# Tuning a minibinder against a tRNA-specific adenosine deaminase

The target is a tRNA-specific adenosine deaminase from Nitrospirales, or possibly one domain of it.

Target sequence: MTAEPSILDRDQIFMHMALGVAKEAYRAGEVPVGAVLVKEGEMIATGYNRREGLQDPTAHAELLAIRAAAEVMGSWRLTETTLYVTLEPCTMCAGAIIQSRIARLVFGTAGAGKSICDFTAETQFNHRVIVQSGILAEDCRHLLQQFFQQLREALPVPS

The starting design is an 84-residue minibinder: HIIIKKYYKKLLKILKKEKNKSLYKRVLSWKNMYIKRYKKNKKNYKRLVKQVRLVMIDLEDEKDLSKKAKKLVRKFIKYLKKEQ

Here is the predicted structure of the unmutated complex.
């Protein structure tokens, strides 16, 4: 009987999948943020940032993954799921994570804004999310840095 | 299914011969997860194919991935796209 992987080993595997999704966003010219939703150790939905492709200011990786998972599960309640995302969720997505009843959030690199741990600790919500940060953080950070570096250097050459 | 197992075996053989212990361990854990999930529920095969494709996309850009291994990973991704 094969030994079960640890929680850390599983988190790293699924974060590698989220990085794969993020690289699809990169190739599409989007900020490279990728998200995967997992239930019972199985990836049930993915999402990557599509603000430019959809011209939709709310088309974040997390929100698109949540919507896709709800369709697969046939329920708005995403209970007993884990969301893996390469970048710390913003306030909008933190709210969506709580409202969807996601049990656990795993993210790679920290965002620039208010900490999601601070947001999820507010007692006015009737749902608590277990948060794990820093999974493959350097890889996640590097991909974002690479994208923004290339964007800064992408100037048209006059002809 | 059988072809995915063959790609994993070939990739692991290359990584072992090149003494890339870090990537070997990582890819082995991915193969073991794929096999376990396939045996548990074969109806989810298309989702499993997507999972394998995603980790191969992530692997393709690894700095210490040899040209030989990278060529195999690219073939694997092309196969997985068709299987998906």
């Amino acid at each position: 009987m094969t030994a079960e992987p640890s929680i850390l080993d599983r988190d790293q595997i699924f974060m590698h999948m989220a990085l794969g999704v993020a690289k699809e966003a990169y190739r599409a010219g989007e900020v490279p943020v990728g998200a995967v939703l997992v239930k019972e150790g199985e990836m049930i939905a993915t999402g990557y940032n599509r603000r430019e492709g959809l011209q939709d200011p709310t088309a974040h990786a997390e929100l698109l993954a949540i919507r896709a998972a709800a369709e697969v599960m046939g329920s708005w309640r995403l209970t007993e799921t884990t969301l893996y995302v390469t970048l710390e969720p913003c306030t909008m997505c933190a709210g969506a994570i709580i409202q969807s009843r996601i049990a656990r959030l795993v993210f790679g690199t920290a965002g620039a804004g208010k900490s999601i741990c601070d947001f999820t600790a507010e007692t006015q919500f009737n749902h608590r999310v277990i948060v794990q940060s820093g999974i493959l953080a350097e890889d996640c950070r590097h991909l974002l840095q690479q994208f923004f570096q290339q964007l800064r250097e992408a100037l048209p050459v006059p002809s | 299914h059988i072809i995915i197992k063959k790609y994993y075996k070939k990739l692991l053989k290359i990584l072992k011969k090149e003494k890339n212990k870090s990537l070997y361990k990582r890819v082995l854990s991915w193969k073991n997860m794929y096999i376990k999930r396939y045996k548990k529920n074969k109806k989810n095969y298309k989702r499993l194919v997507k999972q394998v494709r995603l980790v191969m996309i992530d692997l393709e850009d690894e700095k210490d991935l040899s040209k030989k291994a990278k060529k195999l990973v690219r073939k694997f991704i092309k196969y997985l796209k068709k299987e998906q």

The site centres on a target helix carrying I13, F14, H16, M17, L19, G20, V21, K23, E24 and R27. Beside it, a loop containing E40 and G41 leads into a strand containing E42, M43 and T46. The binder meets this surface mainly with its second and third helices.

Every structure here, and every gain, loss or tie, is a computed estimate rather than a measurement. Each trial modifies the incumbent, the best design so far, and is compared with it.

## Trial 1: Position 58

Replacing D with E at position 58 gives a variant predicted to bind far worse. On the binder's third helix, D58 hydrogen-bonds to target H16, packs against L19 and forms a salt bridge with K23. Glutamate keeps the hydrogen bond but loses the salt bridge and comes close to the target's acidic D139. The extra methylene probably carries the charge into less favorable surroundings. D58 stays.

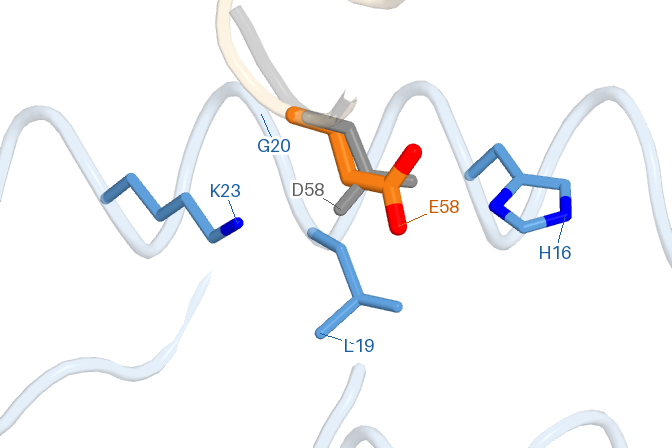
D to E at position 58 beside target H16, L19 and K23, with the old side chain gray, the new one orange and target residues blue. Throughout, dashed lines are the polar contacts of just the one model drawn; the discussion ignores those that don't recur across predictions.

## Trial 2: Positions 36, 37, 47 and 54

The set K to Y at position 36, R to Q at 37, R to A at 47 and L to V at 54 falls far below the incumbent in predicted binding. Binder Y36 loses lysine's salt bridge with target E4, while Q37 retains a hydrogen bond to the target's G41 backbone. Position 47 has little contact either way. Binder V54 still meets target M17 and V21 but no longer reaches M43, and nearby packing thins. Weaker hydrophobic contact may contribute, though no replacement can be singled out. None is kept.

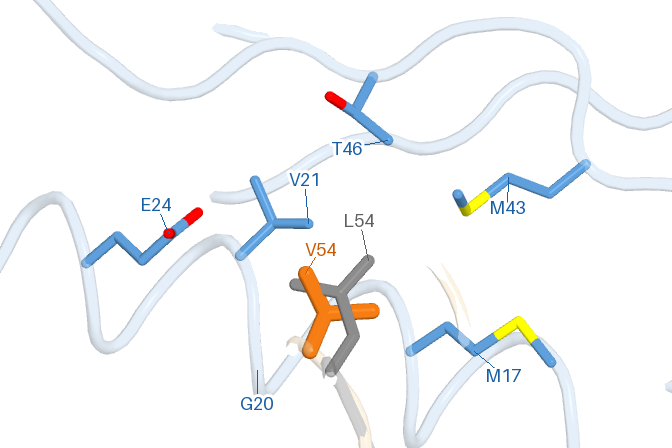
L to V at position 54 among target M17, G20, V21 and M43.

## Trial 3: Positions 37, 47, 55 and 60

R to G at position 37, R to N at 47, V to W at 55 and E to K at 60 likely make a far poorer binder. The variant has no reliable modelled placement, so only the old contacts offer clues. Binder V55 sits against target H16 and M17, where tryptophan may be too bulky. Binder E60 pairs with target R27, which would tend to repel lysine. The incumbent stands.

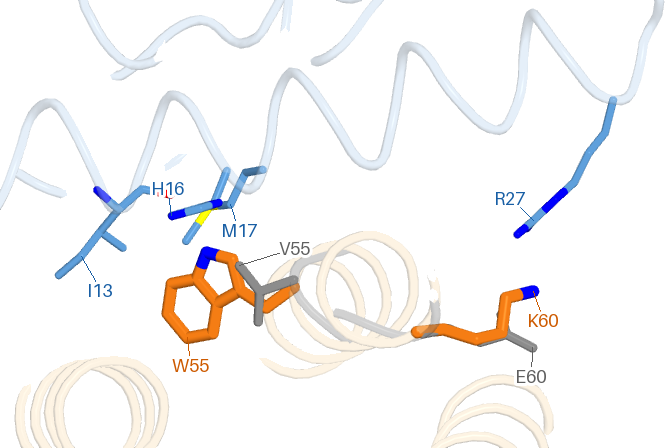
V to W at position 55 and E to K at 60, laid onto the earlier pose near target H16, M17 and R27.

## Trial 4: Position 54

With the incumbent as the baseline, L to M at position 54 sharply lowers predicted affinity. From the third helix, leucine touches target M17, V21 and M43, spanning helix and strand. Methionine lies against G20, V21 and E24 instead, abandoning both target methionines. Elsewhere, binder R37 gains a salt bridge with target E42 and binder K36 loses its bridge with E4. Leucine's shape seems to matter beyond its hydrophobicity, and it stays.

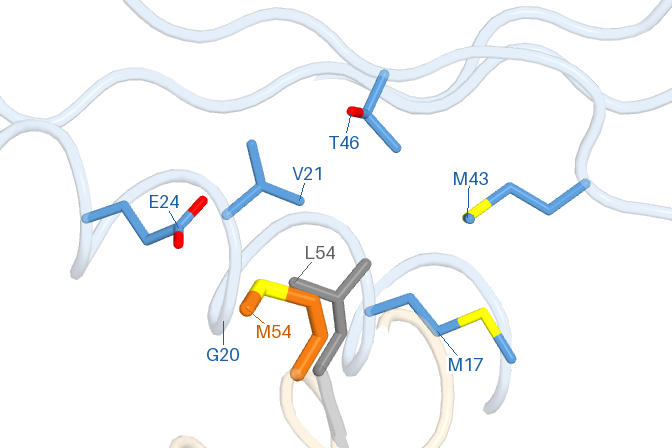
L to M at position 54 among target M17, G20, V21, E24 and M43.

## Trial 5: Positions 33, 51, 57 and 58

Combining M to P at position 33, Q to L at 51, I to E at 57 and D to A at 58 yields far worse predicted binding. No trustworthy complex emerges. Proline may distort the second helix where binder M33 covers target I13 and F14. The other replacements remove hydrogen-bonding groups facing target M43 and H16 and put a charge where isoleucine meets target G20. Their effects cannot be separated, and all are dropped.

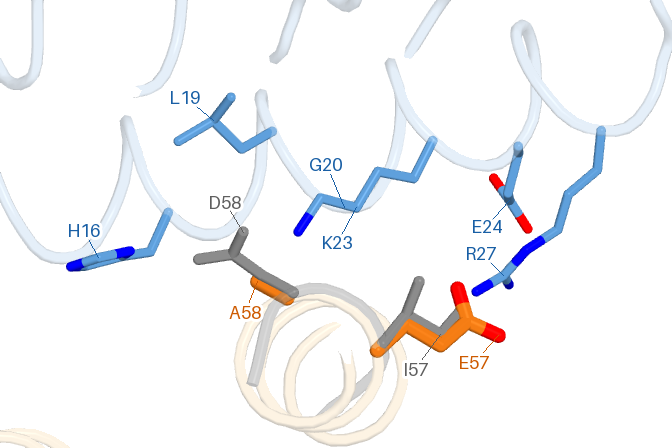
D to A at position 58 and I to E at 57, laid onto the earlier pose near target H16, G20 and K23.

## Trial 6: Positions 29, 53, 55 and 60

The set S to T at position 29, R to E at 53, V to R at 55 and E to S at 60 underperforms the incumbent by a wide predicted margin. Its position on the target is uncertain. Binder S29 only grazes target I13, but R53 and E60 form salt bridges with target E24 and R27. Removing both pairings while adding a charge beside target M17 could plausibly explain the result. Nothing carries forward.

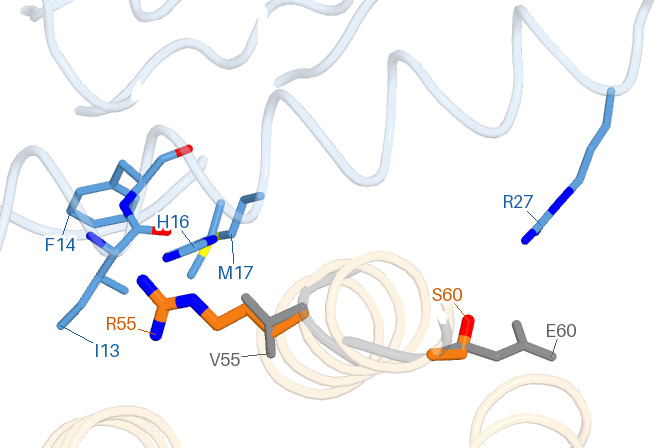
V to R at position 55 and E to S at 60, laid onto the earlier pose near target H16, M17 and R27.

## Trial 7: Position 55

V to K at position 55 likely makes a far poorer binder. This replacement alone leaves the model without a dependable binding arrangement. Valine offers a compact nonpolar surface to target H16 and M17, and a long, charged lysine is probably hard to accommodate there. V55 stays.

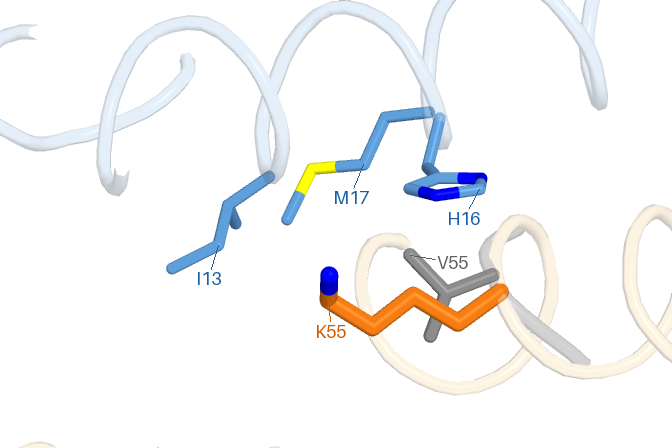
V to K at position 55 near target I13, H16 and M17.

## Trial 8: Position 60

Relative to the incumbent, E to R at position 60 lowers predicted affinity. Late in the third helix, glutamate's salt bridge with target R27 gives way to two neighbouring positive charges. Attraction turning into repulsion is the likely cause, and E60 is retained.

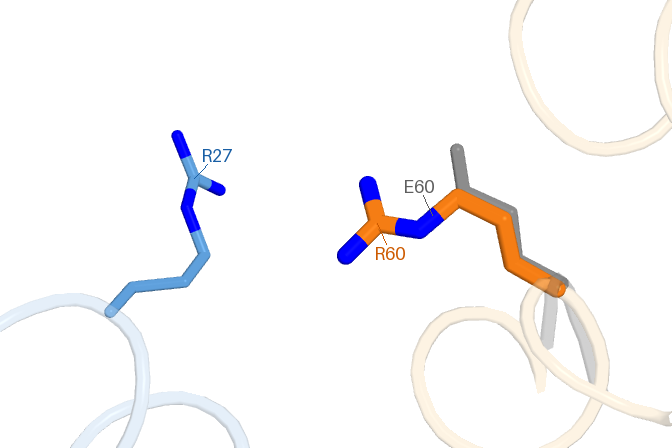
E to R at position 60 beside target R27.

## Trial 9: Position 44

The variant with N to R at position 44 is predicted to bind about as well as the incumbent. This binder loop residue rests against target E42 in both designs, trading a hydrogen bond for a salt bridge. The charge pair may add little because water competes for both partners. N44 stays.

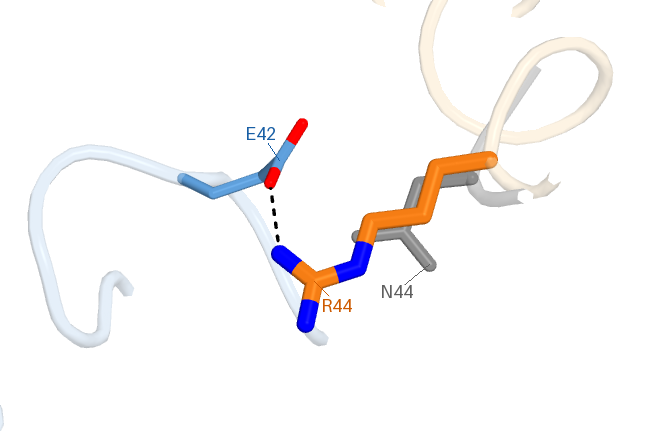
N to R at position 44 beside target E42.

## Trial 10: Position 58

D to V at position 58 outperforms the incumbent in predicted binding. Valine gives up aspartate's hydrogen bonds and salt bridge, and packs against target H16, L19 and K23. Binder I57 loses contact with target G20. A compact nonpolar group may suit this spot because it avoids the cost of stripping water from a carboxylate, a cost glutamate would also pay. The V58 design becomes the incumbent.

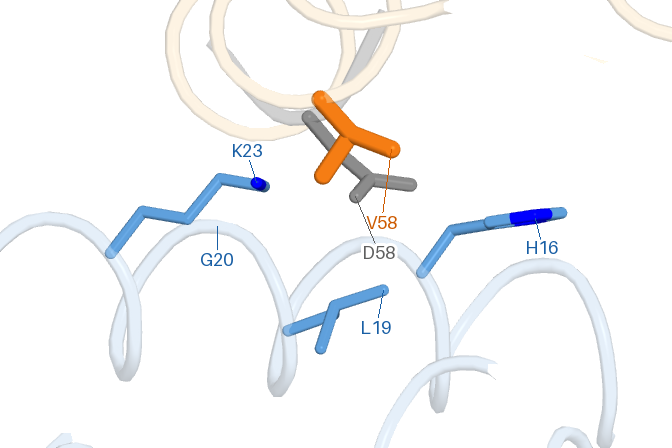
D to V at position 58 beside target H16, L19 and K23.

## Trial 11: Position 40

K to R at position 40 is likely on par with the incumbent. On the second helix, lysine has no persistent target contact, and arginine only brushes target E40. Binder R37 loses the hydrogen bond it makes to that residue's backbone in the incumbent. Exchanging positive side chains at this edge seems to matter little, so binder K40 stays.

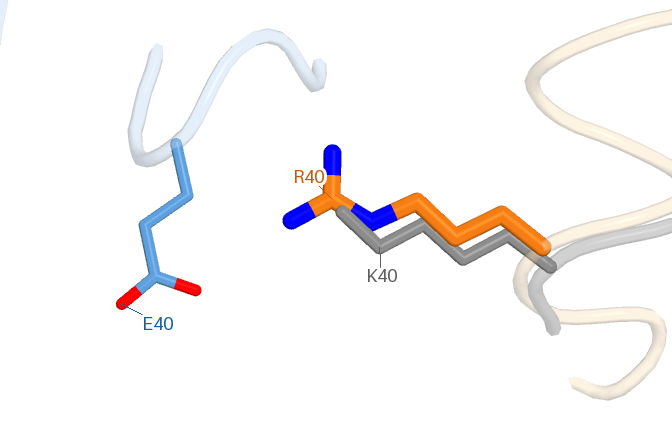
K to R at binder position 40 beside target E40.

## Trial 12: Positions 26, 37, 47 and 54

Against the incumbent baseline, R to Y at position 26, R to Q at 37, R to K at 47 and L to I at 54 greatly reduce predicted affinity. The model finds no convincing complex. In the incumbent, binder R26 rests on target H16, R37 meets the target loop, and R47 skims the strand. Binder L54 fits among target M17, G20, V21 and M43, where isoleucine's earlier branching might fit poorly, but its effect is not isolated. The set is discarded.

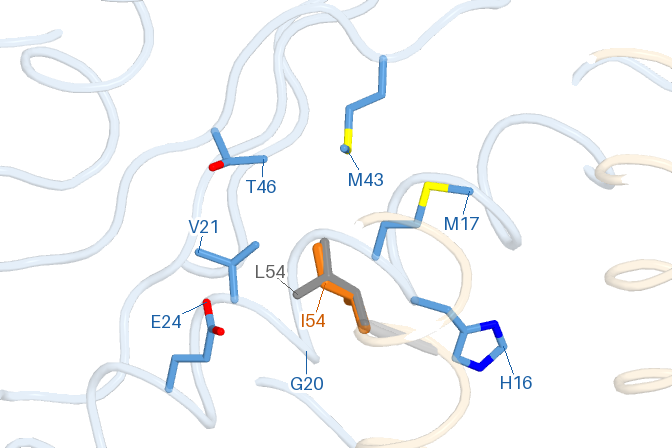
L to I at position 54, laid onto the earlier pose among target M17, G20, V21 and M43.

## Trial 13: Position 55

Replacing V with N at position 55 gives far weaker predicted binding. Valine's packing against target H16 and M17 dwindles to glancing contacts with these residues and I13. Binder R37 also loses its hydrogen bond to the target's E40 backbone. Since asparagine is fairly small, this position appears to need nonpolar character as well as modest size. V55 remains.

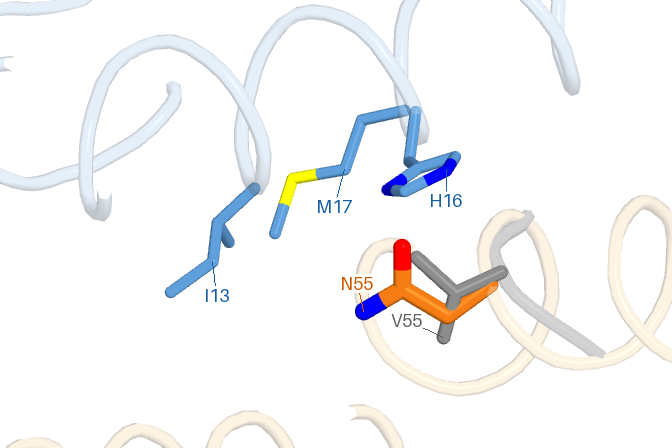
V to N at position 55 near target I13, H16 and M17.

## Trial 14: Positions 37, 50, 54 and 61

The set R to H at position 37, K to F at 50, L to V at 54 and D to N at 61 trails the incumbent badly in predicted binding. No placement is credible enough to show new contacts. Phenylalanine cannot reproduce binder K50's hydrogen bond to target T46, and asparagine lacks the charge that pairs binder D61 with target K23. Shortening binder residues 37 and 54 may add to the loss. All four revert.

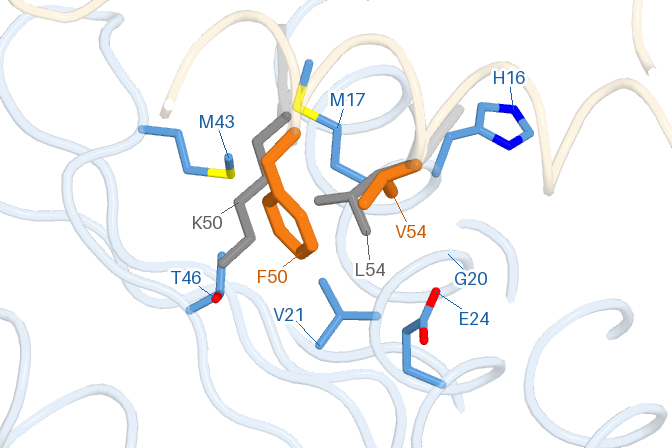
L to V at position 54 and K to F at 50 near target M17, V21, M43 and T46.

## Trial 15: Position 37

R to K at position 37 likely makes a poorer binder. Arginine, on the second helix, hydrogen-bonds to the target's E40 backbone and lies against G41. Lysine bonds to the G41 backbone instead and adds a salt bridge with target E42. These seemingly reasonable contacts do not explain the decline. R37 stays.

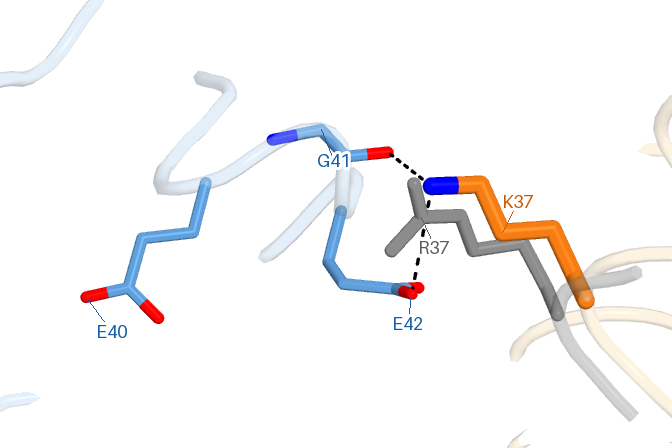
R to K at position 37 beside target E40, G41 and E42.

## Trial 16: Position 51

With the incumbent as the baseline, Q to M at position 51 leaves predicted affinity about level. Both side chains reach from the third helix to target M17 and M43. Their similar length may let them fill the space equally well despite differing polarity. The incumbent keeps Q51.

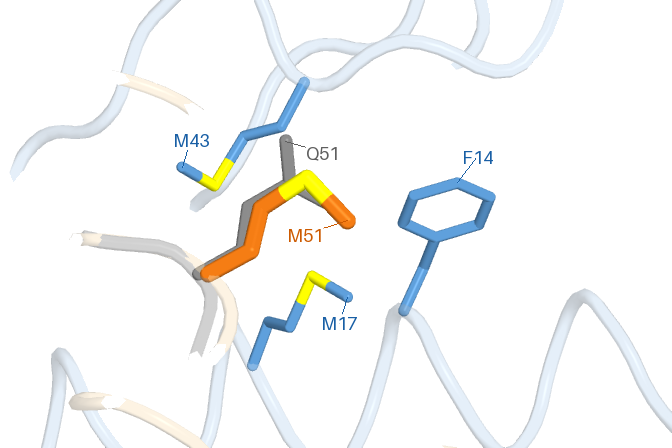
Q to M at position 51 near target F14, M17 and M43.

## Trial 17: Positions 30, 33, 37 and 51

The variant with W to Y at position 30, M to L at 33, R to N at 37 and Q to M at 51 is predicted to bind better. Binder Y30 keeps tryptophan's packing on target I13 and H16 and adds a hydrogen bond to H16. Binder L33 retains target F14 while trading I13 for R10. Binder N37 bonds to the target's G41 backbone and touches E42, and M51 preserves contact with target M17 and M43.

Binder K40 also gains a salt bridge and backbone hydrogen bond with target E40, although binder K36 approaches the like-charged target R10. Methionine at 51 is neutral alone, which suggests the benefit comes from the second helix or from the combination. All four replacements enter the new incumbent.

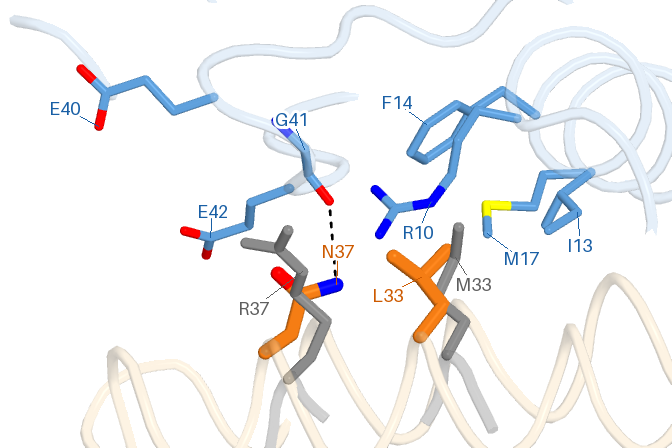
M to L at position 33 and R to N at 37 near target R10, F14, G41 and E42.

## Trial 18: Positions 33, 51, 53 and 54

The set L to V at position 33, M to N at 51, R to Q at 53 and L to K at 54 falls far short of the incumbent in predicted binding. Its binding geometry is unresolved. Binder residues 33 and 51 become shorter, and 53 loses the charge that pairs with target E24. Lysine at 54 brings a charge to the nonpolar patch around target M17, V21 and M43. Any of these could contribute, and none is adopted.

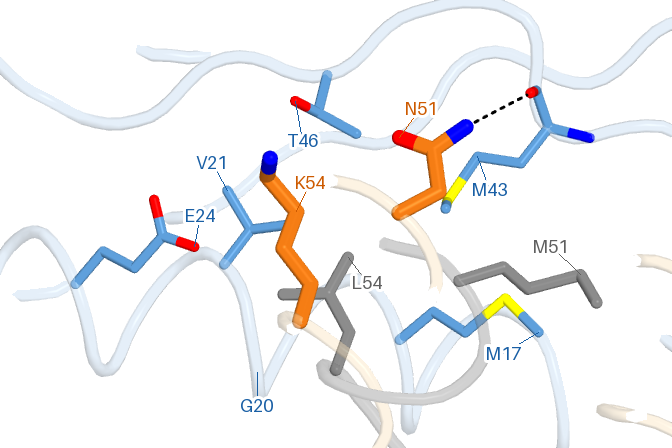
L to K at position 54 and M to N at 51 near target M17, V21 and M43.

## What the target wants

The best design overall comes from trial 17: HIIIKKYYKKLLKILKKEKNKSLYKRVLSYKNLYIKNYKKNKKNYKRLVKMVRLVMIVLEDEKDLSKKAKKLVRKFIKYLKKEQ

It carries Y30, L33, N37, M51 and V58. Its interface is modelled with confidence, and its predicted binding is far better than that of the starting design.

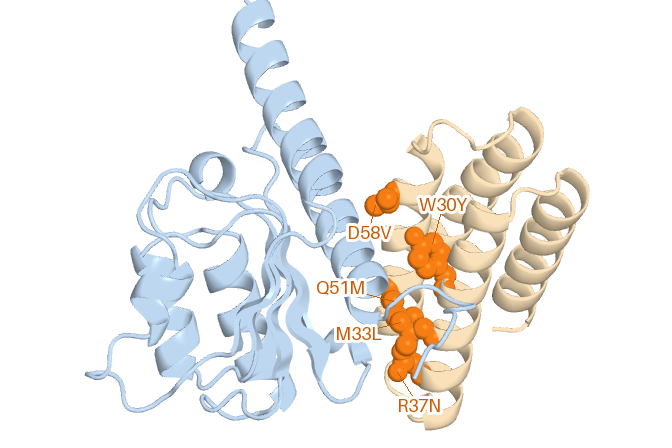
The whole final complex, with the target pale blue, the binder pale orange and side chains that differ from the start as orange spheres.

The predictions favor a closely fitted nonpolar centre on the binder's third helix. Leucine at 54 spans target M17, G20, V21 and M43, valine at 55 meets H16 and M17, and valine at 58 covers H16, L19 and K23. Binder position 51 accepts glutamine or methionine. On the second helix, tyrosine at 30, leucine at 33 and asparagine at 37 are favored as a group, facing target H16, F14 and G41 respectively.

Around this centre, the models retain binder K50 against target T46, R53 against E24 and D61 against K23, though none is tested alone. They prefer glutamate to arginine at binder position 60, even though its bridge to target R27 is not evident in the final model. Arginine at binder position 40 or 44 brings no clear gain.

The predictions argue against methionine at binder position 54, polar or charged side chains at 55, acidic ones at 58 and lysine at 37. At this site, they suggest securing the nonpolar fit before adding salt bridges.